Student: What is the target?

Tutor: A PqqD family protein from Enterococcus, possibly a single domain of it. The site spans helices, strands and loops, mixing acidic and hydrophobic side chains.

Student: The target sequence is: MRLNGELAYEKLGNDLYLSLNDEIYLLDNEVSIYIFELLKTNVALSHVKEKVLIRFADSGDYSNEEKEKYITEFISDLINNQILLQDQVNQ

The starting nanobody, numbered sequentially, is: QVQLVESGGGLVQPGGRLRLSCAASGFTGYTGRMQWYRQSPGTERELVAAIEAFGGRTDYGDSVKGRFTISRDNAKTTVYLEMNSLKPEDTATYYCSAFKLGSRYWGRGTQVTVSS

Predicted structure:
């Protein structure tokens, strides 16, 4: 998985603004921003999950399954908006 | 698909208490940062409370610190606002809010009226 080469982004305060195809997107929480930082390199979903689970291990109200569901949903949203591109896979 | 539905508003006397709920759907059972806003007629919406995606960190507007508490249920599909020591100045429509990538979502609001 890799970020779209046409994506622009800028961190303003505690928020991250994304721009693609004249659309503006906002990431307003530290988990989504941390995931985005990992995605600046070509990475696999399993690597993202591993890093997020380590980084936020002290989130006592959430199980690892709950965190992985959030990560998977957020990644799916990025793909659906073409912010994140997948490598070619069997389809 | 994404829906936020507030409940628990009503009429209460000064010094009273209420508990607001926000049921979220169209997220995979978990939401990121969730927020409560309020708005009185003729004013801008103002942030009341926020709770982070993981770790349960909270943030509050200055006028409600020590009186209001934001929390989530165990399933992480409902966010609560526990309001204590209510004042007439707390009279407003209370809105639940969240971002899902690129879009902020709002509930329809629930009315809280504190009258002496």
């Amino acid at each position: 998985m890799r970020l779209n080469g046409e994506l622009a982004y800028e961190k303003l305060g505690n928020d991250l603004y994304l721009s693609l195809n004249d659309e503006i997107y906002l990431l307003d929480n530290e988990v989504s921003i941390y995931i985005f930082e990992l995605l600046k390199t070509n990475v696999a979903l399993s690597h993202v999950k591993e890093k997020v689970l380590i980084r936020f291990a002290d989130s006592g109200d959430y199980s690892n399954e709950e965190k992985e569901k959030y990560i998977t949903e957020f990644i799916s949203d990025l793909i659906n908006n073409q912010i994140l591109l997948q490598d070619q896979v069997n389809q | 698909q994404v829906q936020l539905v507030e409940s628990g508003g009503g009429l209460v006397q000064p010094g009273g208490r209420l508990r607001l709920s926000c049921a979220a759907s169209g997220f995979t059972g978990y939401t990121g940062r969730m927020q409560w806003y309020r708005q009185s007629p003729g004013t801008e919406r103002e942030l009341v409370a926020a709770i982070e995606a993981f770790g349960g960190r909270t943030d509050y507007g200055d006028s409600v610190k020590g009186r209001f508490t934001i929390s989530r249920d165990n399933a992480k599909t409902t966010v609560y606002l526990e309001m204590n020591s209510l004042k007439p100045e707390d009279t407003a429509t209370y809105y639940c809010s969240a971002f899902k990538l690129g879009s902020r979502y709002w509930g329809r609001g629930t009315q809280v009226t504190v009258s002496s």

How do they meet?

Tutor: Every structure and outcome here is predicted, with nothing measured. The binder's CDR2 sets Phe54 among target Val31, Phe56, Tyr62, Lys67 and Tyr70, while its CDR3 rests on target Tyr25 and Leu26.

Student: Does the Thr31Val variant lose affinity?

Tutor: No, predicted affinity is preserved. This CDR1 threonine only grazes target Tyr62 and Tyr70, and valine just brushes Tyr70, so the hydroxyl seems dispensable. The starting sequence remains the working design.

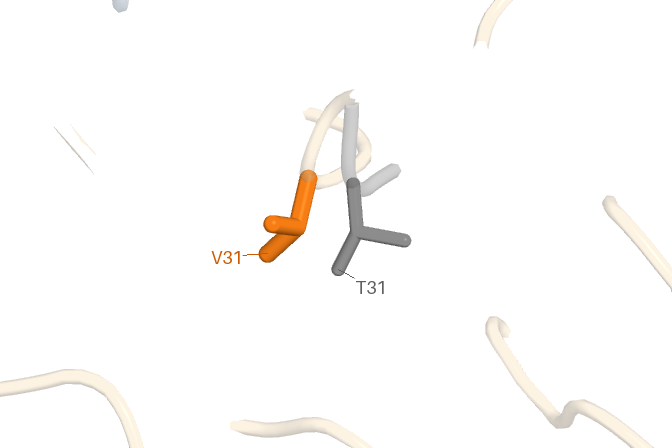
Thr31Val, with no target residue close enough to draw; close-ups show old side chains in gray, new in orange and target residues in blue. In every panel, a dashed line is a polar contact in that particular model; the text counts only contacts that most of the models share.

Student: How would Gly32Pro change the interaction?

Tutor: It likely wouldn't, by prediction. This CDR1 position loses a faint touch on target Tyr70, while binder Arg33 gains contacts with target Asp28 and Asn29. Glycine stays.

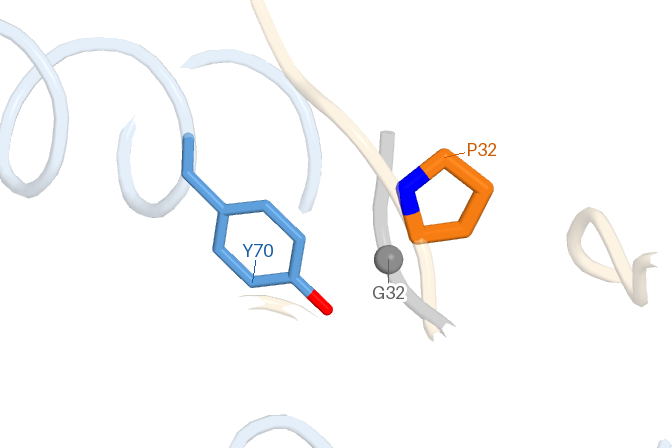
Gly32Pro beside target Tyr70.

Student: Would Gly55Ile disrupt binding?

Tutor: No, it enhances predicted binding and enters the working design. In CDR2, glycine's backbone hydrogen bond to target Ser59 gives way to isoleucine resting against target Glu30 and Phe56. The added nonpolar contact probably outweighs both that loss and binder Glu52 coming near the like-charged Glu30.

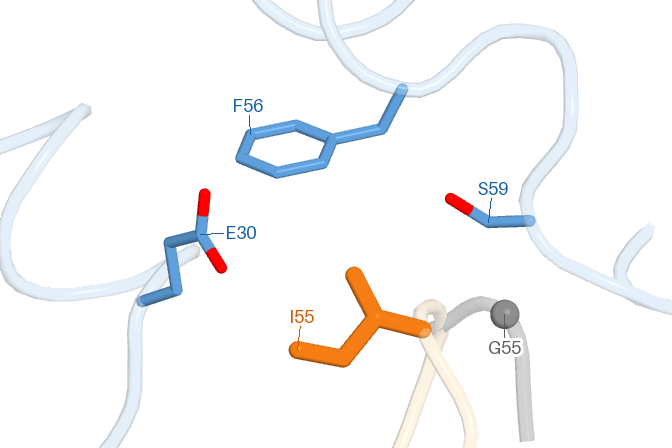
Gly55Ile with target Glu30, Phe56 and Ser59.

Student: Will Phe54Tyr let the binder engage more strongly?

Tutor: No, less strongly in the model. Tyrosine keeps target Val31 and Lys67 and gains a backbone hydrogen bond with Gly60, but loses Phe56, Tyr62 and Tyr70. This largely hydrophobic pocket may accommodate a hydroxyl poorly.

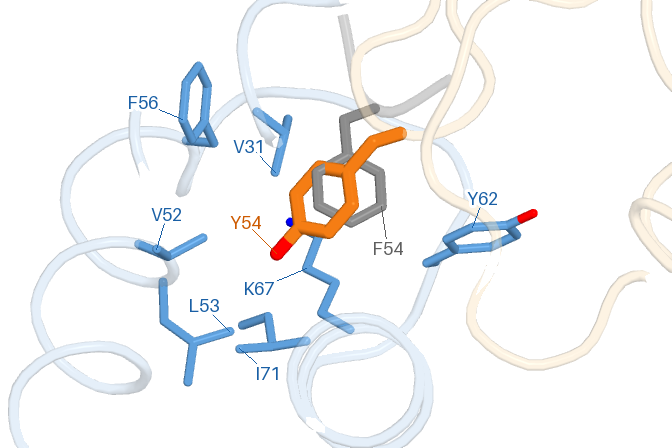
Phe54Tyr among target residues including Val31, Phe56, Tyr62 and Lys67.

Student: Does Glu52Arg do anything to binding at all?

Tutor: Yes, it greatly weakens predicted binding, leaving no reliable pose. Reversing the charge near target Glu30 looks attractive, but this CDR2 glutamate also hydrogen-bonds to Glu30's backbone and lies against target Asn29. Long, positive arginine probably cannot reproduce that fit.

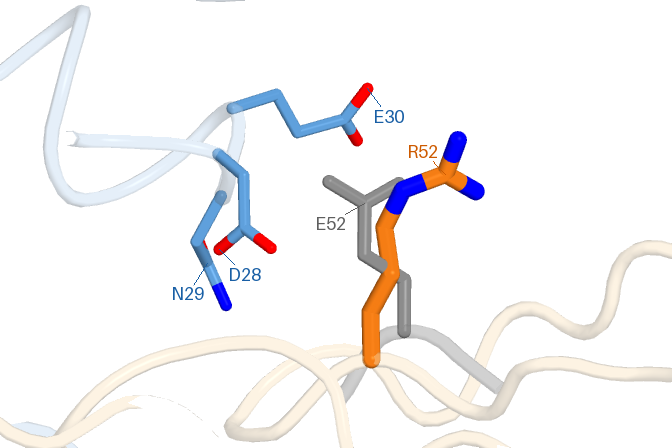
Glu52Arg with target Asp28, Asn29 and Glu30.

Student: Does Arg57Met cost affinity?

Tutor: Yes, predicted affinity falls sharply, and the binder finds no convincing placement. This CDR2 arginine only skims target Glu30 in the working design, so contacts hardly explain it. It forms a salt bridge there in the starting design, so its charge may matter.

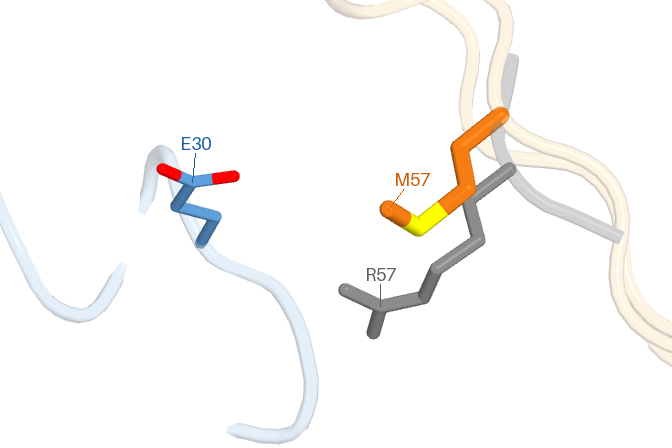
Arg57Met beside target Glu30.

Student: How would Arg33Lys change the interaction?

Tutor: The model shows little change. Both positive side chains reach from CDR1 to target Asp28, and lysine adds a hydrogen bond to its backbone without evident benefit. Arginine stays.

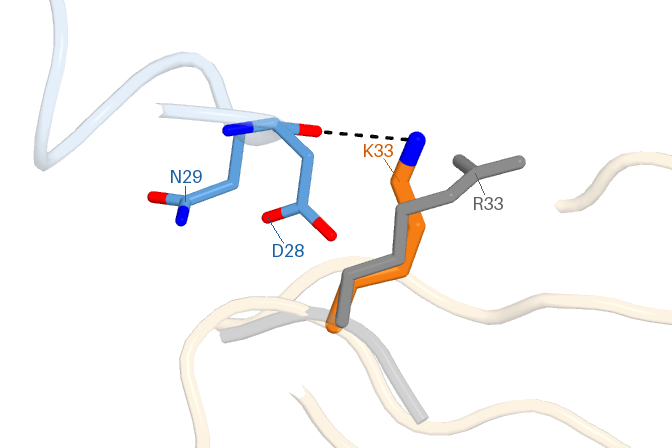
Arg33Lys with target Asp28 and Asn29.

Student: Would Gly32Asp disrupt binding?

Tutor: Yes, predicted binding suffers. Where glycine hardly reaches target Asn29 and Tyr70, aspartate hydrogen-bonds to both, but it also brings negative charge near target Asp28. Repulsion, and the cost of stripping water from a carboxylate, may outweigh those bonds.

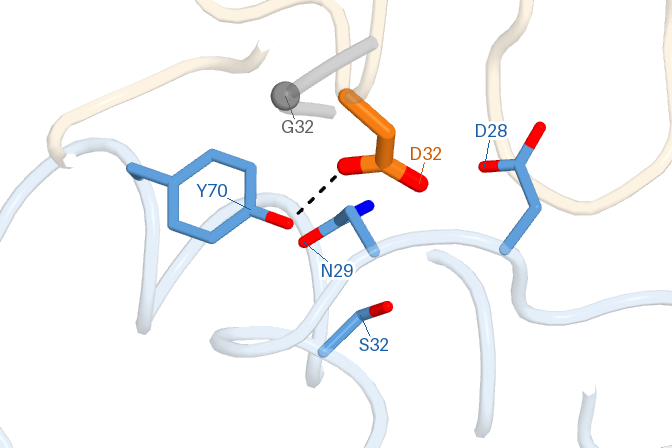
Gly32Asp with target Asp28, Asn29, Ser32 and Tyr70.

Student: Will Ile55Tyr let the binder engage more strongly?

Tutor: No, it is predicted to bind far less strongly, without a trustworthy pose. The space isoleucine occupies against target Glu30 and Phe56 may not accept a long, rigid ring.

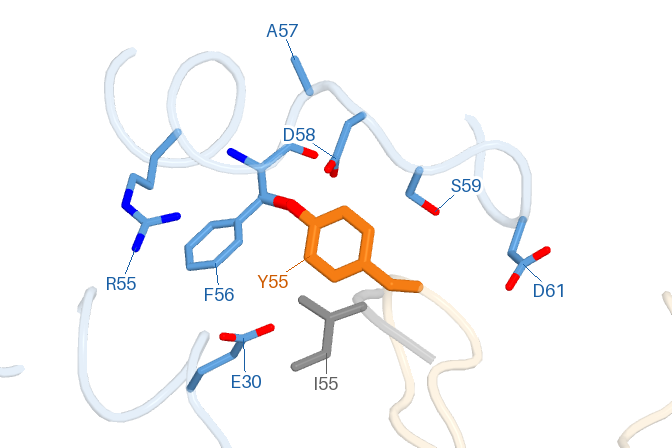
Ile55Tyr with target residues including Glu30, Phe56 and Ser59.

Student: Does Glu52Ala do anything to binding?

Tutor: Yes, computed binding weakens drastically and no clear pose emerges. Alanine removes the charge near target Glu30, but also the group that bonds to its backbone. With arginine faring badly too, glutamate's particular fit seems worth more than the repulsion costs.

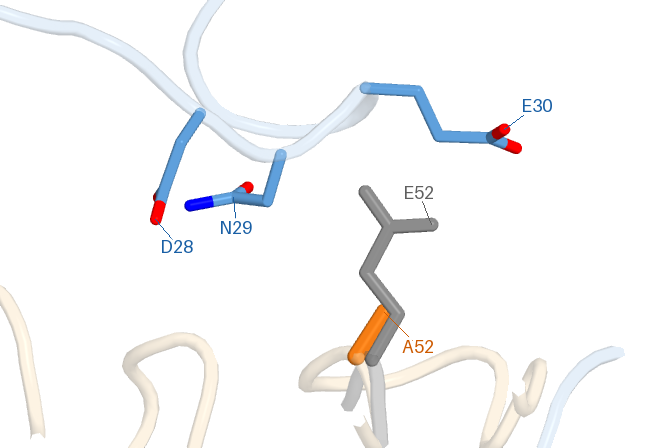
Glu52Ala with target Asp28, Asn29 and Glu30.

Student: Does the Phe54Pro variant lose affinity?

Tutor: Yes, predicted affinity is lost. Proline keeps the pocket contacts except target Phe56, and binder Lys76 loses its hydrogen bond to target Asp61's backbone. Tyrosine also gives up Phe56, suggesting that phenylalanine fills this pocket better than either.

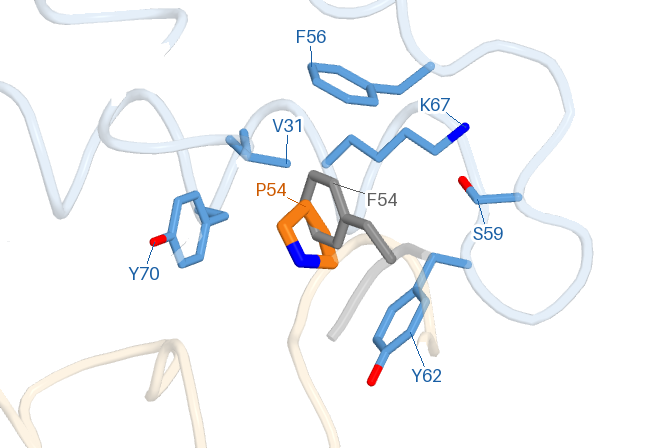
Phe54Pro with target Val31, Phe56, Ser59, Tyr62, Lys67 and Tyr70.

Student: How would Gly102Pro change the interaction?

Tutor: It is predicted to strengthen it, and joins Ile55 in the working design. Glycine scarcely meets target Ile24 and Tyr25, whereas proline sits against Tyr25 and may stiffen CDR3. Neighboring binder Leu101 trades target Asn81 and Ile83 for Phe74, and binder Thr28 gains a backbone hydrogen bond to target Lys69.

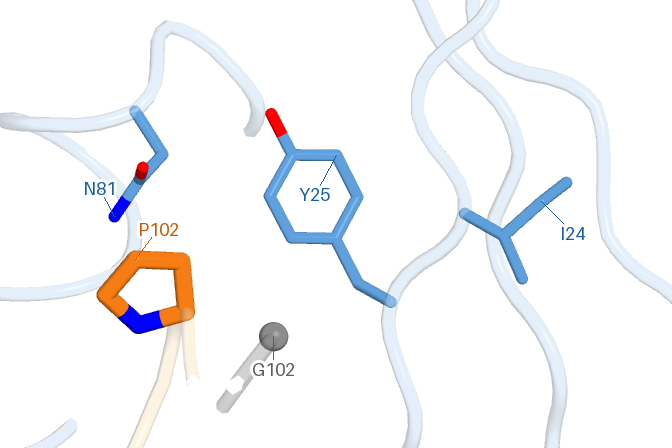
Gly102Pro with target Ile24, Tyr25 and Asn81.

Student: Would Lys100Leu disrupt binding?

Tutor: Yes, severely in the prediction, with no dependable pose left. This CDR3 lysine forms salt bridges with target Glu73 and Asp77. Leucine offers those acids no charge partner, which likely explains the drop.

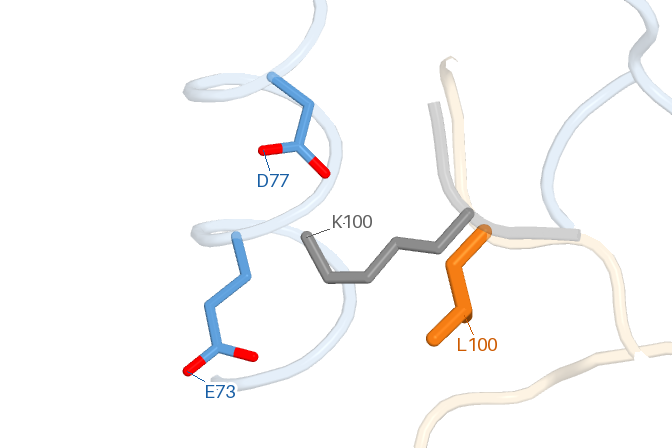
Lys100Leu with target Glu73 and Asp77.

Student: Will Pro102Val let the binder engage more strongly?

Tutor: No, less strongly, as modelled. Valine still touches target Tyr25, but the binder loses Thr28's bond to target Lys69 and Arg104's salt bridge with target Asp28. Since both glycine and valine trail proline, its backbone constraint probably matters.

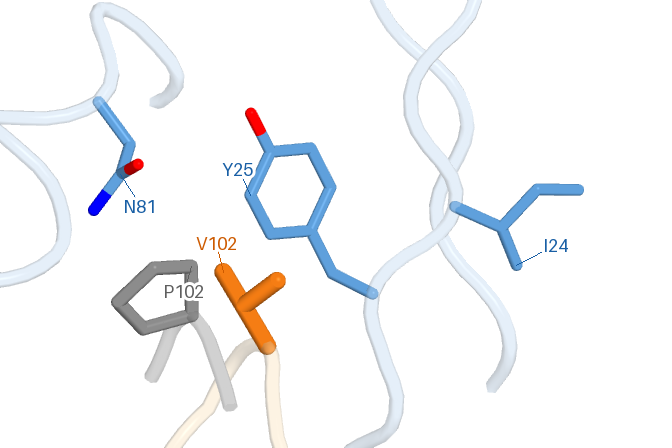
Pro102Val with target Ile24, Tyr25 and Asn81.

Student: Does Leu101Asp do anything to binding?

Tutor: Yes, predicted binding is much weaker and the pose becomes uncertain. Leucine nestles among target Tyr25, Leu27, Phe74, Asp77 and Leu78. Aspartate would put a charge in mostly greasy surroundings, beside another acid.

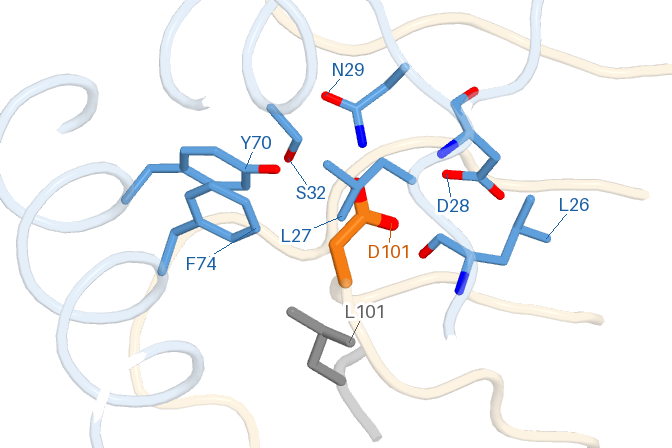
Leu101Asp laid onto the earlier design's pose, with target residues including Leu27, Tyr70 and Phe74.

Student: Does the Leu101Tyr variant lose affinity?

Tutor: Yes, the predicted loss is large, again without a credible pose. Tyrosine is uncharged but bulkier, with a polar tip. Leucine's pocket therefore seems to select for shape as well as hydrophobicity.

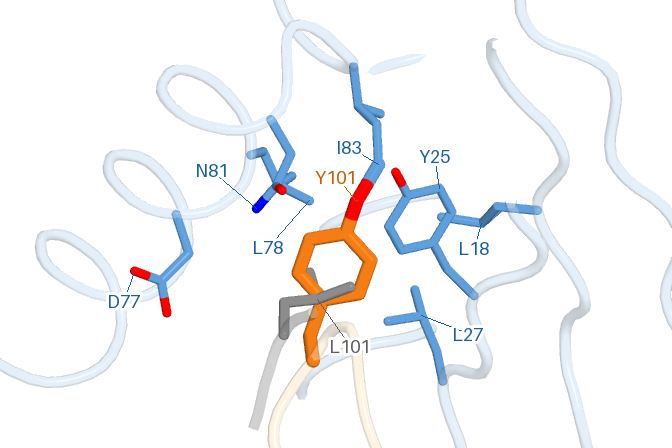
Leu101Tyr with target residues including Tyr25, Leu27, Leu78 and Ile83.

Student: How would Ile55Asp change the interaction?

Tutor: It would weaken predicted binding. Aspartate leaves target Glu30 and Phe56 for hydrogen bonds with Ser59 and Asp61's backbone. The binder also shifts, its Glu52 losing target Asn29 and its Thr28 losing bonds to target Lys69 and Glu73. The new polar contacts apparently don't compensate.

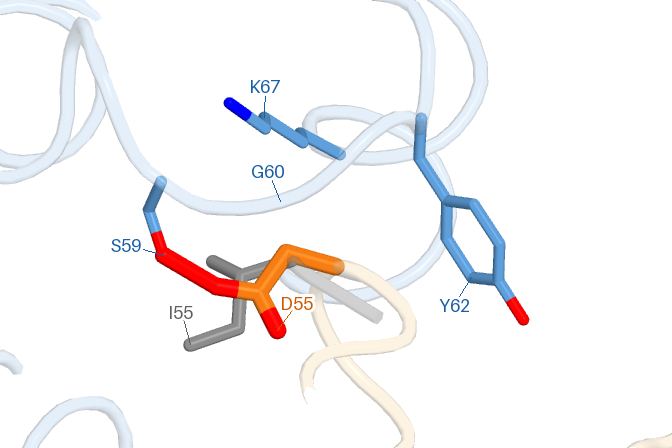
Ile55Asp, with the old binder laid onto the new pose, and target Ser59, Gly60, Tyr62 and Lys67.

Student: Would Phe99Tyr disrupt binding?

Tutor: No, it greatly enhances predicted binding and is carried forward. The CDR3 ring still lies on target Leu26 and now hydrogen-bonds to its backbone. Binder Leu101 regains target Asn81 and Ile83 while leaving Phe74, and binder Pro102 reaches Asn81. Unlike at position 54, the added hydroxyl seems to find a partner without displacing the ring.

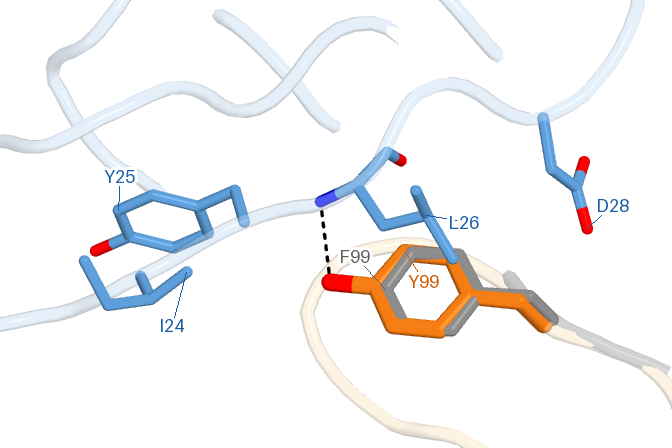
Phe99Tyr with target Ile24, Tyr25, Leu26 and Asp28.

Student: Which candidate is best overall?

Tutor: Gly55Ile + Gly102Pro + Phe99Tyr, which has a confidently modelled interface and is predicted to bind far better than the start. Its sequence is: QVQLVESGGGLVQPGGRLRLSCAASGFTGYTGRMQWYRQSPGTERELVAAIEAFIGRTDYGDSVKGRFTISRDNAKTTVYLEMNSLKPEDTATYYCSAYKLPSRYWGRGTQVTVSS

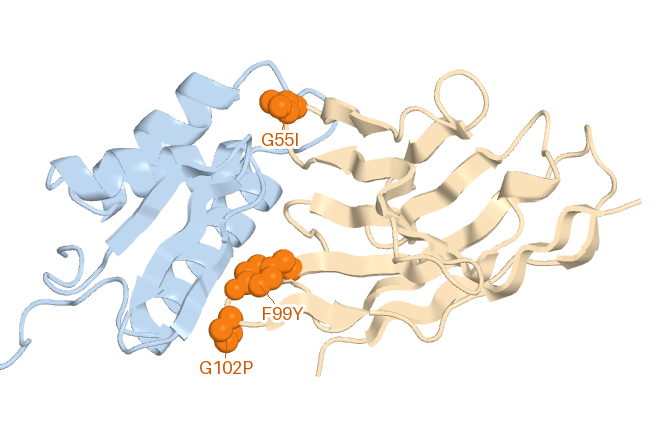
The final complex, with the target pale blue, the binder pale orange and side chains that differ from the start as orange spheres.

Student: So what does this target want from a binder?

Tutor: The predictions favor two closely fitted hydrophobic anchors: binder Phe54 in the pocket lined by target Val31, Phe56 and Tyr70, and binder Leu101 between target Tyr25 and Ile83. Around them, they favor a branched nonpolar side chain at 55, proline at 102 and a tyrosine at 99 that reaches target Leu26's backbone.

They also favor keeping binder Arg57 facing target Glu30, binder Lys100 facing target Asp77, and binder Glu52 for its hydrogen bond to the target backbone. Binder positions 31 and 33 tolerate the conservative mutations tried. The predictions argue against acids at binder positions 32, 55 and 101, tyrosine at 54, 55 and 101, and trading a well-packed side chain for extra hydrogen bonds.